Researcher: The target is a bacterial nucleotidyltransferase, with this sequence: MDVIINAFREATATFAYLACLDLEELKKMLGDERLVDGMQNGRAQKFEYTTELCWKAIKAFLKEQEGIDEASPKKIIKAHYLAGYSTEDDYLLLLDTIEDRNRLSHVYDAETFNSILVRLPGYAALFERVSAQLSKDAG

The starting design is a 92-residue minibinder: GHEVSERLYRMYQQVKGFYDVAEEVFSKNGGDPDAIEAVKPFFEEIEEAFEAILDADDEDAEYNEHRLNRFMDRFLIALVEFLIKLKKRRKR

Predicted structure:
Amino acid sequence: MDVIINAFREATATFAYLACLDLEELKKMLGDERLVDGMQNGRAQKFEYTTELCWKAIKAFLKEQEGIDEASPKKIIKAHYLAGYSTEDDYLLLLDTIEDRNRLSHVYDAETFNSILVRLPGYAALFERVSAQLSKDAG
Amino acid sequence: GHEVSERLYRMYQQVKGFYDVAEEVFSKNGGDPDAIEAVKPFFEEIEEAFEAILDADDEDAEYNEHRLNRFMDRFLIALVEFLIKLKKRRKR
């Protein structure tokens, strides 16, 4: 439990830094389209990885604290909410992270990819709230 | 398992591709060779970590994924910090 919660906290800190970079300034700073694409793919990958750690950390927390052993991400997120650990708004946002992560696992057009990138700052704030809750209530 | 190995392989291929582009841009086209030297050690750690993952048992795969991701984080942050320094130089 502590290993996965710590990994989630570390990933969230890095994700928040990357997610909150100014997209227009990033494009100007990089100057080369291939470097821009590489950085944007890196930001998206960090989102995918951090989303994966989020529900895995919640899963481990629920097993330890509540004896709940759900297997799928959406069921884990729902159980977290029903146990009283998140607001309804944060529960719905967590479901959105799973949906956007799944979209990134498939071939996408540029419009869909960019729309997910725009949402990343809000997801970073969400993951910070979840990470804080898990750290406070673990043990 | 099989999905974790596939995800790790994609992670490595993306980082390697990004590093290869960065090396080309900063070294070949009259770029700043100091840029690539700033990030090269982080990529070498990524290569070493990935090779260790290929040799590891499945029971260590999750731990090795976290290890690889930490090295990728250091690489991305180093690149961003270098670009910020380059921007400051160009404004003088």
């Amino acid at each position: 439990m502590d290993v996965i919660i710590n990994a989630f906290r570390e990933a969230t800190a890095t994700f928040a830094y990357l997610a909150c970079l100014d997209l227009e300034e990033l494009k100007k700073m990089l100057g080369d389209e291939r470097l821009v694409d590489g950085m944007q793919n890196g930001r998206a990958q960090k989102f995918e990885y951090t989303t994966e750690l989020c529900w895995k950390a919640i899963k481990a927390f629920l097993k330890e604290q509540e004896g709940i052993d759900e297997a799928s991400p959406k069921k884990i997120i729902k159980a977290h909410y029903l146990a009283g650990y998140s607001t309804e708004d944060d529960y719905l946002l967590l479901l959105d992270t799973i949906e956007d992560r799944n979209r990134l696992s498939h071939v996408y057009d540029a419009e869909t990819f960019n729309s997910i990138l725009v949402r990343l700052p809000g997801y970073a704030a969400l993951f910070e709230r979840v990470s804080a809750q898990l750290s406070k209530d673990a043990g | 398992g099989h999905e974790v190995s596939e995800r790790l392989y994609r992670m490595y291929q993306q980082v390697k591709g990004f590093y290869d582009v960065a090396e080309e841009v900063f070294s070949k086209n009259g770029g700043d060779p100091d840029a690539i030297e700033a990030v090269k050690p982080f990529f070498e750690e990524i290569e070493e970590a990935f090779e260790a993952i290929l040799d590891a048992d499945d029971e260590d795969a999750e731990y090795n994924e976290h290890r690889l991701n930490r090295f990728m984080d250091r690489f991305l942050i180093a690149l961003v910090e270098f670009l910020i320094k380059l921007k400051k130089r160009r404004k003088r």

How does it sit?

Modeller: All structures and binding outcomes here are computed, with no experimental measurements behind them. The binder lays helices 1 and 3 across a mostly helical site. On helix 1, F18 meets target L35, G38 and M39, while E24 forms a salt bridge with target R34. Helix 3 runs from H66, beside target Y49, to K87, which pairs with target E25.

Researcher: Take Q14N, on helix 1. Is the binder worse after this mutation?

Modeller: No, it is predicted to bind better. Glutamine rests against target Q45, whereas asparagine hydrogen-bonds to it. The shorter side chain may hold its amide at a more suitable distance. This variant becomes the parent, the best design so far, against which the next trial is compared.

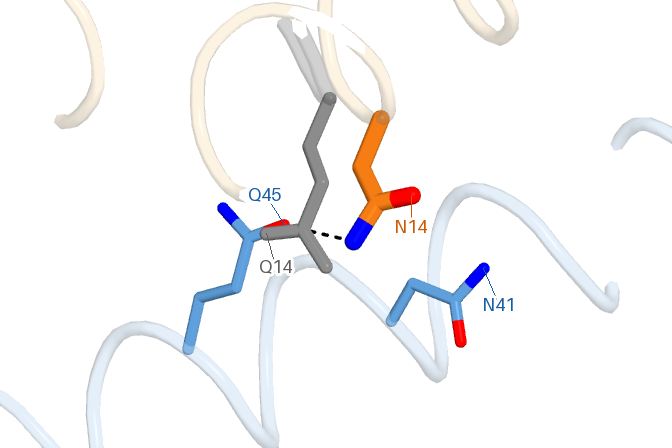
Q14N near target N41 and Q45, with the old side chain gray, the new one orange and target residues blue. Only one of the repeated predictions is pictured each time, with dashes for its possible hydrogen bonds; only those that persist from model to model count as bonds in the text.

Researcher: Does it bind better with N69H, on helix 3?

Modeller: Yes, far better in the prediction. Asparagine touches target Y49 and hydrogen-bonds to target K46; histidine keeps only the Y49 contact, perhaps suiting that aromatic neighbour with its ring. Elsewhere, binder R7 engages target E48 and S105, and binder L76 reaches target M39, although binder N14 loses its hydrogen bond. The gain may therefore be spread across the interface. N69H stays.

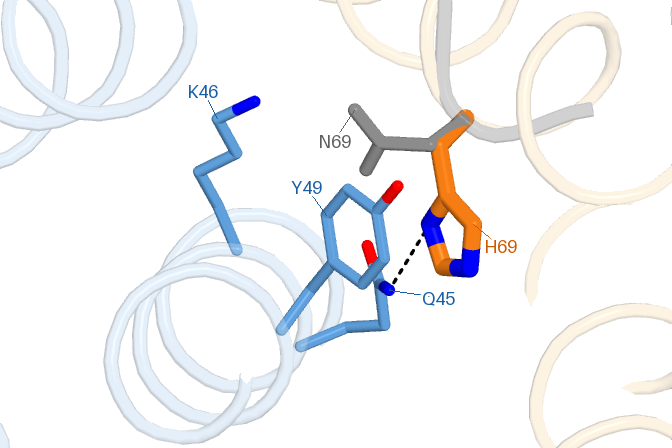
N69H with target Q45, K46 and Y49.

Researcher: Up, down or flat after I77A, on helix 3?

Modeller: Predicted binding is sharply down. Isoleucine lies against target Y17, while alanine makes no lasting contact. A methyl group is probably too small to cover that hydrophobic surface. The parent keeps I77.

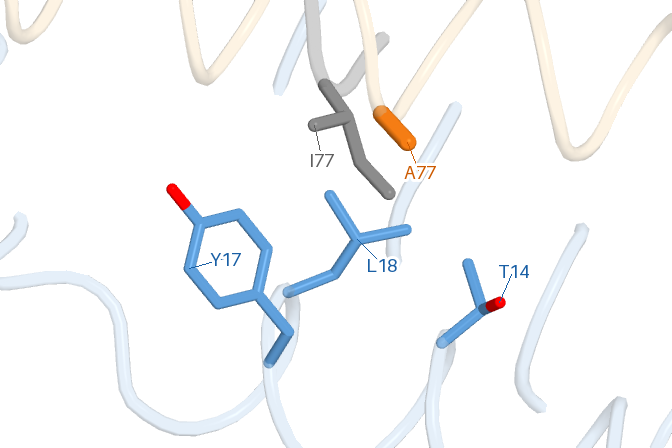
I77A with target T14, Y17 and L18.

Researcher: Would R7L and M11V together, both on helix 1, change binding?

Modeller: Yes, the modelled binding is stronger. Arginine has a salt bridge to target E48 and a hydrogen bond to target S105, but sits near the like charge of target R101. Leucine instead nestles against target Q45, E48 and Y49. Valine keeps methionine's contact with target Q45, and binder N14 now hydrogen-bonds to target N41 and the G38 backbone. Closer packing and less repulsion could both help, but neither mutation can be credited alone. Both carry forward.

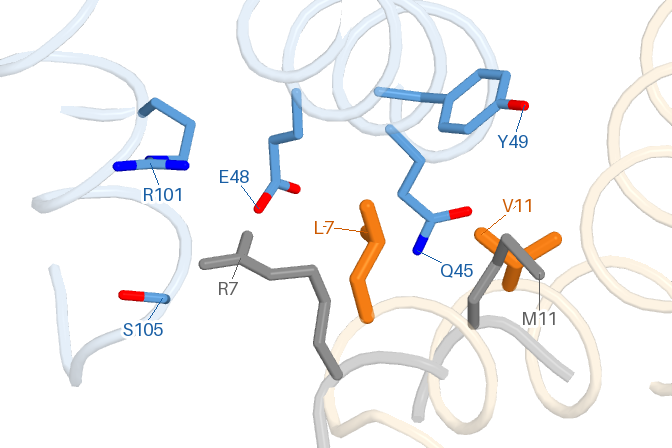
R7L and M11V with target Q45, E48, Y49, R101 and S105.

Researcher: Are V21A on helix 1 and F71K on helix 3 together predicted to strengthen or weaken binding?

Modeller: Neither; predicted binding stays about the same. Alanine retains valine's contact with target R34 but loses target L35. Position 71 has no steady partner with either side chain. Gains elsewhere, including a salt bridge from binder R70 to target E10, may offset the loss. Neither mutation is kept.

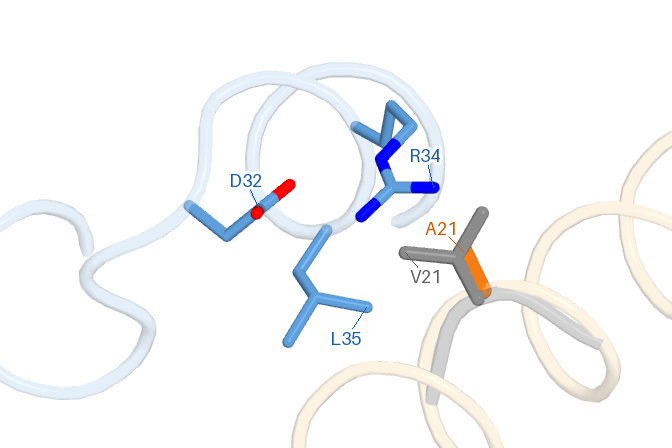
V21A with target D32, R34 and L35.

Researcher: Does the H66Y variant, on helix 3, bind more tightly than the parent?

Modeller: No, binding is predicted to be weaker. Histidine hydrogen-bonds to target Y49, while tyrosine bonds to target E10 instead. In this parent, the new bond apparently does not make up for the old one. H66 remains.

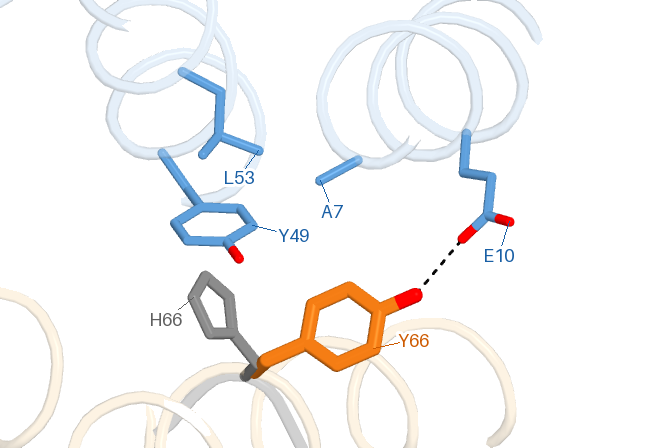
H66Y with target A7, E10, Y49 and L53.

Researcher: Is the binder worse after K87V, near the end of helix 3?

Modeller: Yes, much worse by prediction. Valine still touches target E25 and M29, but cannot form lysine's salt bridge to E25. Binder F26, L76 and L83 also lose hydrophobic contacts, suggesting that the charge pair helps seat the wider interface. We keep lysine.

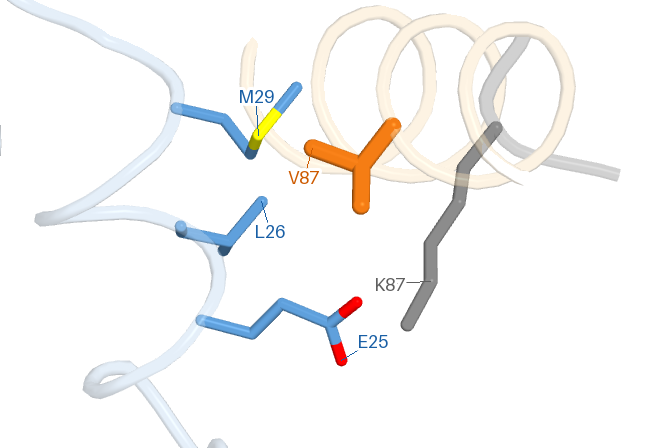
K87V with target E25, L26 and M29.

Researcher: Does it bind better with R10Y, on helix 1?

Modeller: No, the computed binding is far worse. Arginine pairs with target E48, whereas tyrosine finds no stable partner. Binder L7 also comes away from target Q45 and Y49, and binder N14 from the target G38 backbone. With position 7 now neutral, R10 may be the charge that secures this end of the helix. It stays.

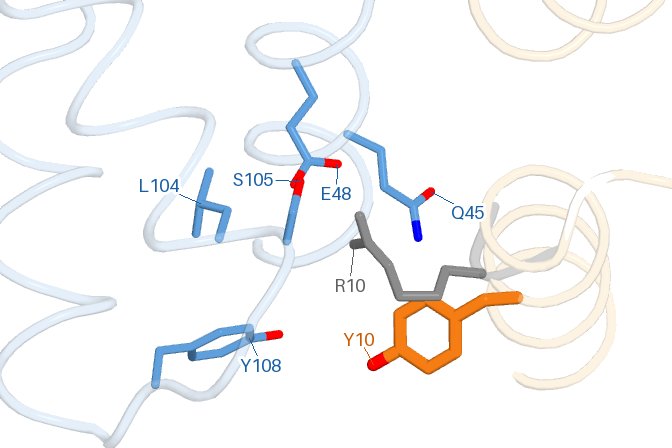
R10Y with target Q45, E48, L104, S105 and Y108.

Researcher: Up, down or flat after V21P, on helix 1?

Modeller: Down, by a large predicted margin. Proline touches target R34 and L35 just as valine does, so those contacts don't explain it. Proline lacks the backbone NH that a helix needs and probably distorts it, which would fit binder F26 losing target L35. The mutation is dropped.

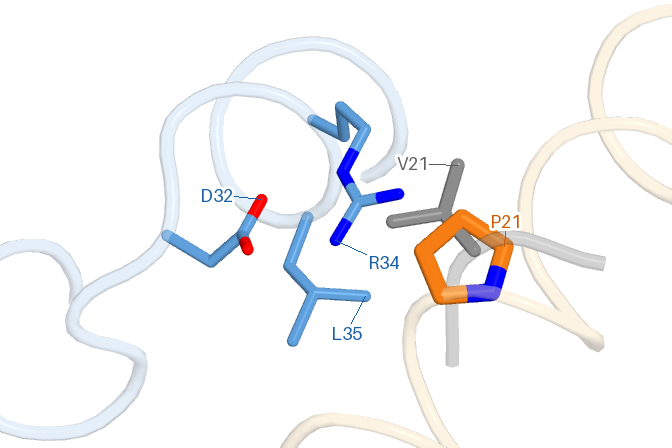
V21P with target D32, R34 and L35.

Researcher: Would V80Y with E81K, both on helix 3, change binding?

Modeller: Yes, it is expected to be much weaker. Valine contacts target Y17, L21 and M39; tyrosine leaves Y17 and extends to target L23 and L26. Position 81 only grazes target Y17 with either charge. Binder L83 and I84 both lose target M29, so the helix may be displaced. This trial cannot separate the two mutations, and neither is kept.

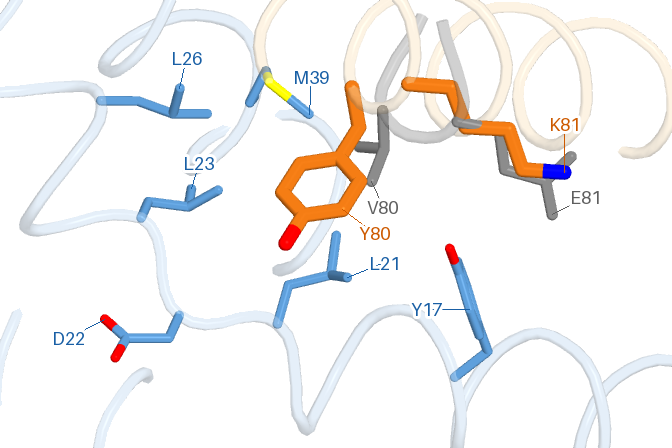
V80Y and E81K with target Y17, L21, L23, L26 and M39.

Researcher: Is D73A, on helix 3, predicted to strengthen or weaken binding?

Modeller: It is predicted to strengthen it. Aspartate touches target T14 and forms a salt bridge with target K46; alanine simply rests against K46. Binder M72 and N14 gain contacts with target G42 and G38, though some are lost further along helix 3. Burying a carboxylate may cost more than this salt bridge returns. D73A joins the parent.

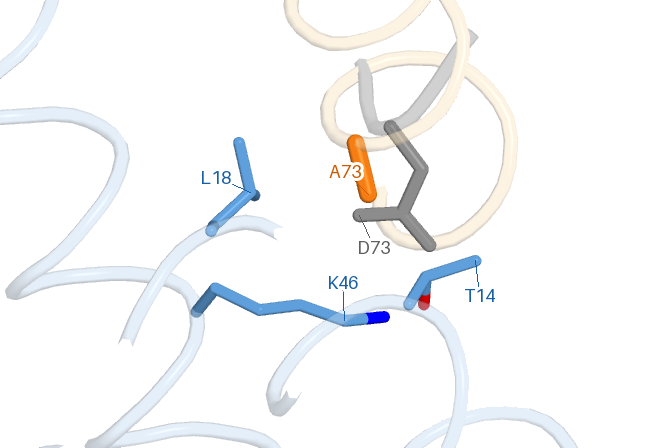
D73A with target T14, L18 and K46.

Researcher: Does the R70N variant, on helix 3, bind more tightly?

Modeller: No, modelled binding is essentially unchanged. Arginine's salt bridge to target E10 disappears, and asparagine only brushes target T14 and K46. That bridge seems dispensable, perhaps because binder R74 also pairs with E10 in the parent. R70 is retained.

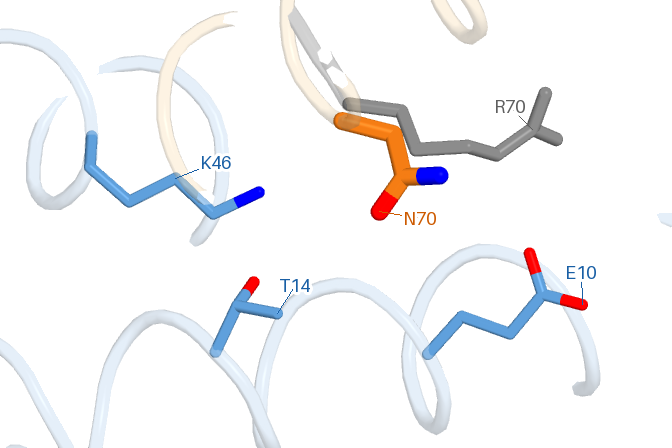
R70N with target E10, T14 and K46.

Researcher: Is the current parent worse after V21A alone?

Modeller: No, it is predicted to bind about the same. Alanine again keeps target R34 and gives up target L35. Binder F18, V25 and F26 also cover L35 in the parent, which may make valine's share expendable. We stay with V21.

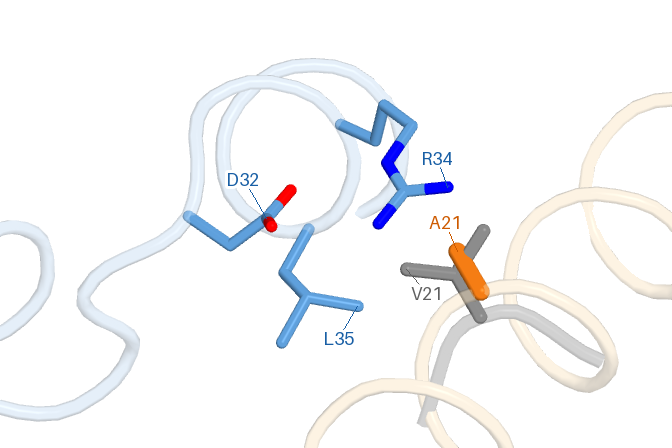
V21A with target D32, R34 and L35.

Researcher: Does it bind better with I84F, on helix 3?

Modeller: No, about the same in the prediction. Phenylalanine preserves isoleucine's contact with target M29 and adds target E25, while binder E81 loses a hydrogen bond to target Y17. The ring seems to fit without net benefit, so I84 stays.

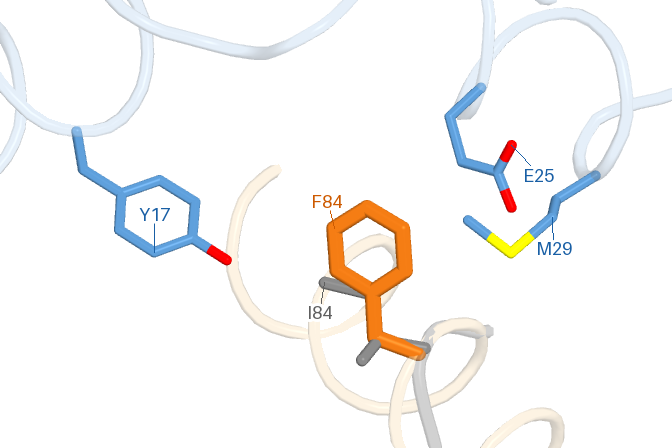
I84F with target Y17, E25 and M29.

Researcher: Up, down or flat after V80F?

Modeller: Predicted binding is flat. Phenylalanine keeps valine's contacts with target Y17 and L21 and reaches target E25, L26 and M29. However, binder H66, M72 and L76 lose contacts, possibly cancelling the gain. Ring size alone is thus unlikely to explain the V80Y and E81K result, although the parent differs too. V80 remains.

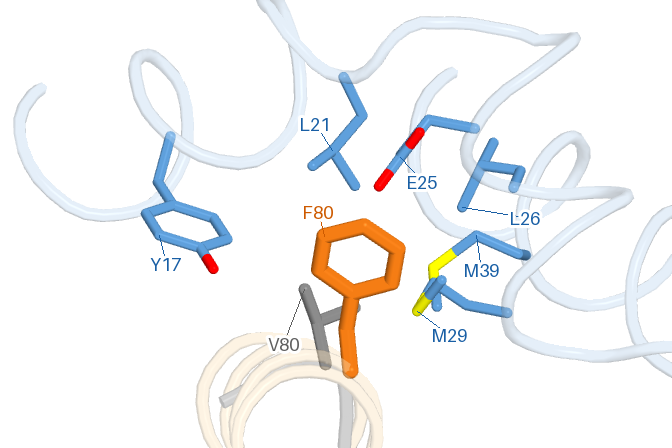
V80F with target Y17, L21, E25, L26, M29 and M39.

Researcher: Would L76V, on helix 3, change binding?

Modeller: Yes, computed binding is far weaker. Leucine spans target L18, M39 and G42, whereas valine misses G42. Binder E81 and I84 also lose their partners. Leucine's extra reach probably fills the space over that glycine, and valine is less suited to a helix. The parent keeps L76.

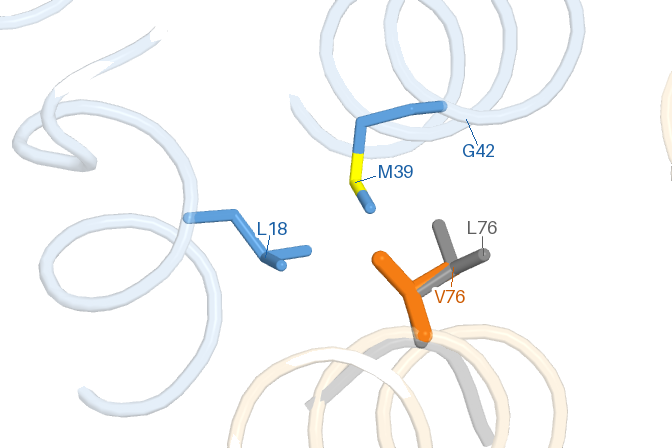
L76V with target L18, M39 and G42.

Researcher: Is H66Y predicted to strengthen or weaken binding now that the parent carries D73A?

Modeller: Neither; predicted binding is about level. Both side chains now touch target A7 and Y49 and hydrogen-bond to target E10. Tyrosine again lacks the hydrogen bond to Y49, but this time adds packing against target L53, which may compensate. The same mutation can fare differently in a different parent. H66 stays.

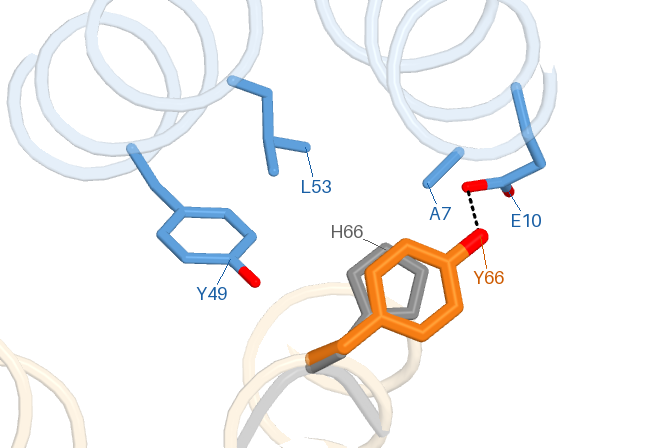
H66Y with target A7, E10, Y49 and L53.

Researcher: Does the R70K variant bind more tightly?

Modeller: No, predicted binding hardly changes. Lysine keeps the positive charge, yet holds neither arginine's salt bridge to target E10 nor any other steady contact. As with asparagine, that interaction appears optional. The parent is unchanged.

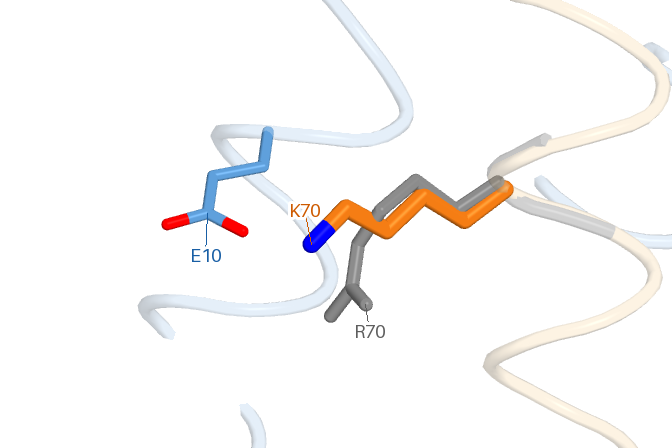
R70K with target E10.

Researcher: Is the binder worse after L76V with L79E, both on helix 3?

Modeller: Yes, it is predicted to be far worse. Valine retains only target M39, losing target L18 and G42. Leucine at 79 just skims target L30, and glutamate has no steady partner. L76V alone already brings a large predicted loss, so the glutamate's effect is unclear. Neither is kept.

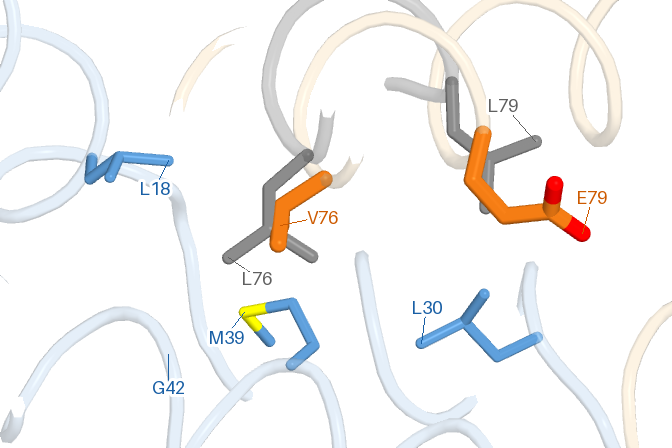
L76V and L79E with target L18, L30, M39 and G42.

Researcher: Which design is best overall?

Modeller: The one carrying R7L, M11V, Q14N, N69H and D73A. It is predicted to bind far better than the start, with a confidently modelled interface. Its sequence is: GHEVSELLYRVYQNVKGFYDVAEEVFSKNGGDPDAIEAVKPFFEEIEEAFEAILDADDEDAEYNEHRLHRFMARFLIALVEFLIKLKKRRKR

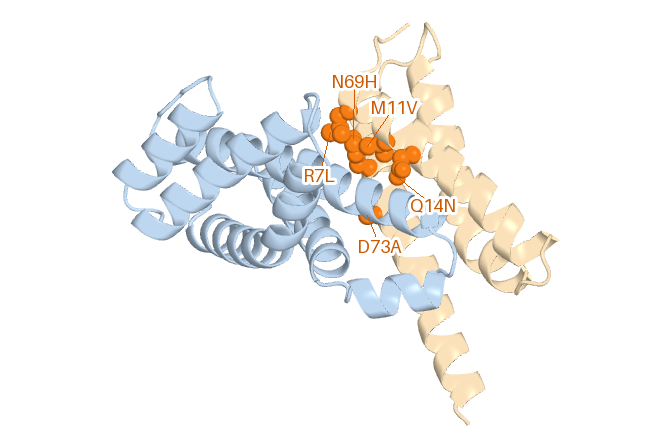
The final complex, with the target pale blue, the binder pale orange and side chains that differ from the start as orange spheres.

Researcher: What does this target want from a binder?

Modeller: The predictions favor a hydrophobic centre with charge pairs at either end. Binder L76 and I77 need enough reach to cover target L18, M39, G42 and Y17, while R10 and K87 supply positive charges for target E48 and E25. Binder F18 sits against target L35 and M39, though no trial tests it.

They also favor histidine at binder 69 against target Y49, a short amide at 14 near target G38 and N41, alanine at 73 beside target K46, and the L7 and V11 pair around target Q45. Binder position 70 tolerates other polar residues, 21 accepts alanine, and 80 and 84 accept phenylalanine without predicted gain. Avoid shortening 76 or 77, removing the charges at 10 or 87, or putting proline in the middle of helix 1.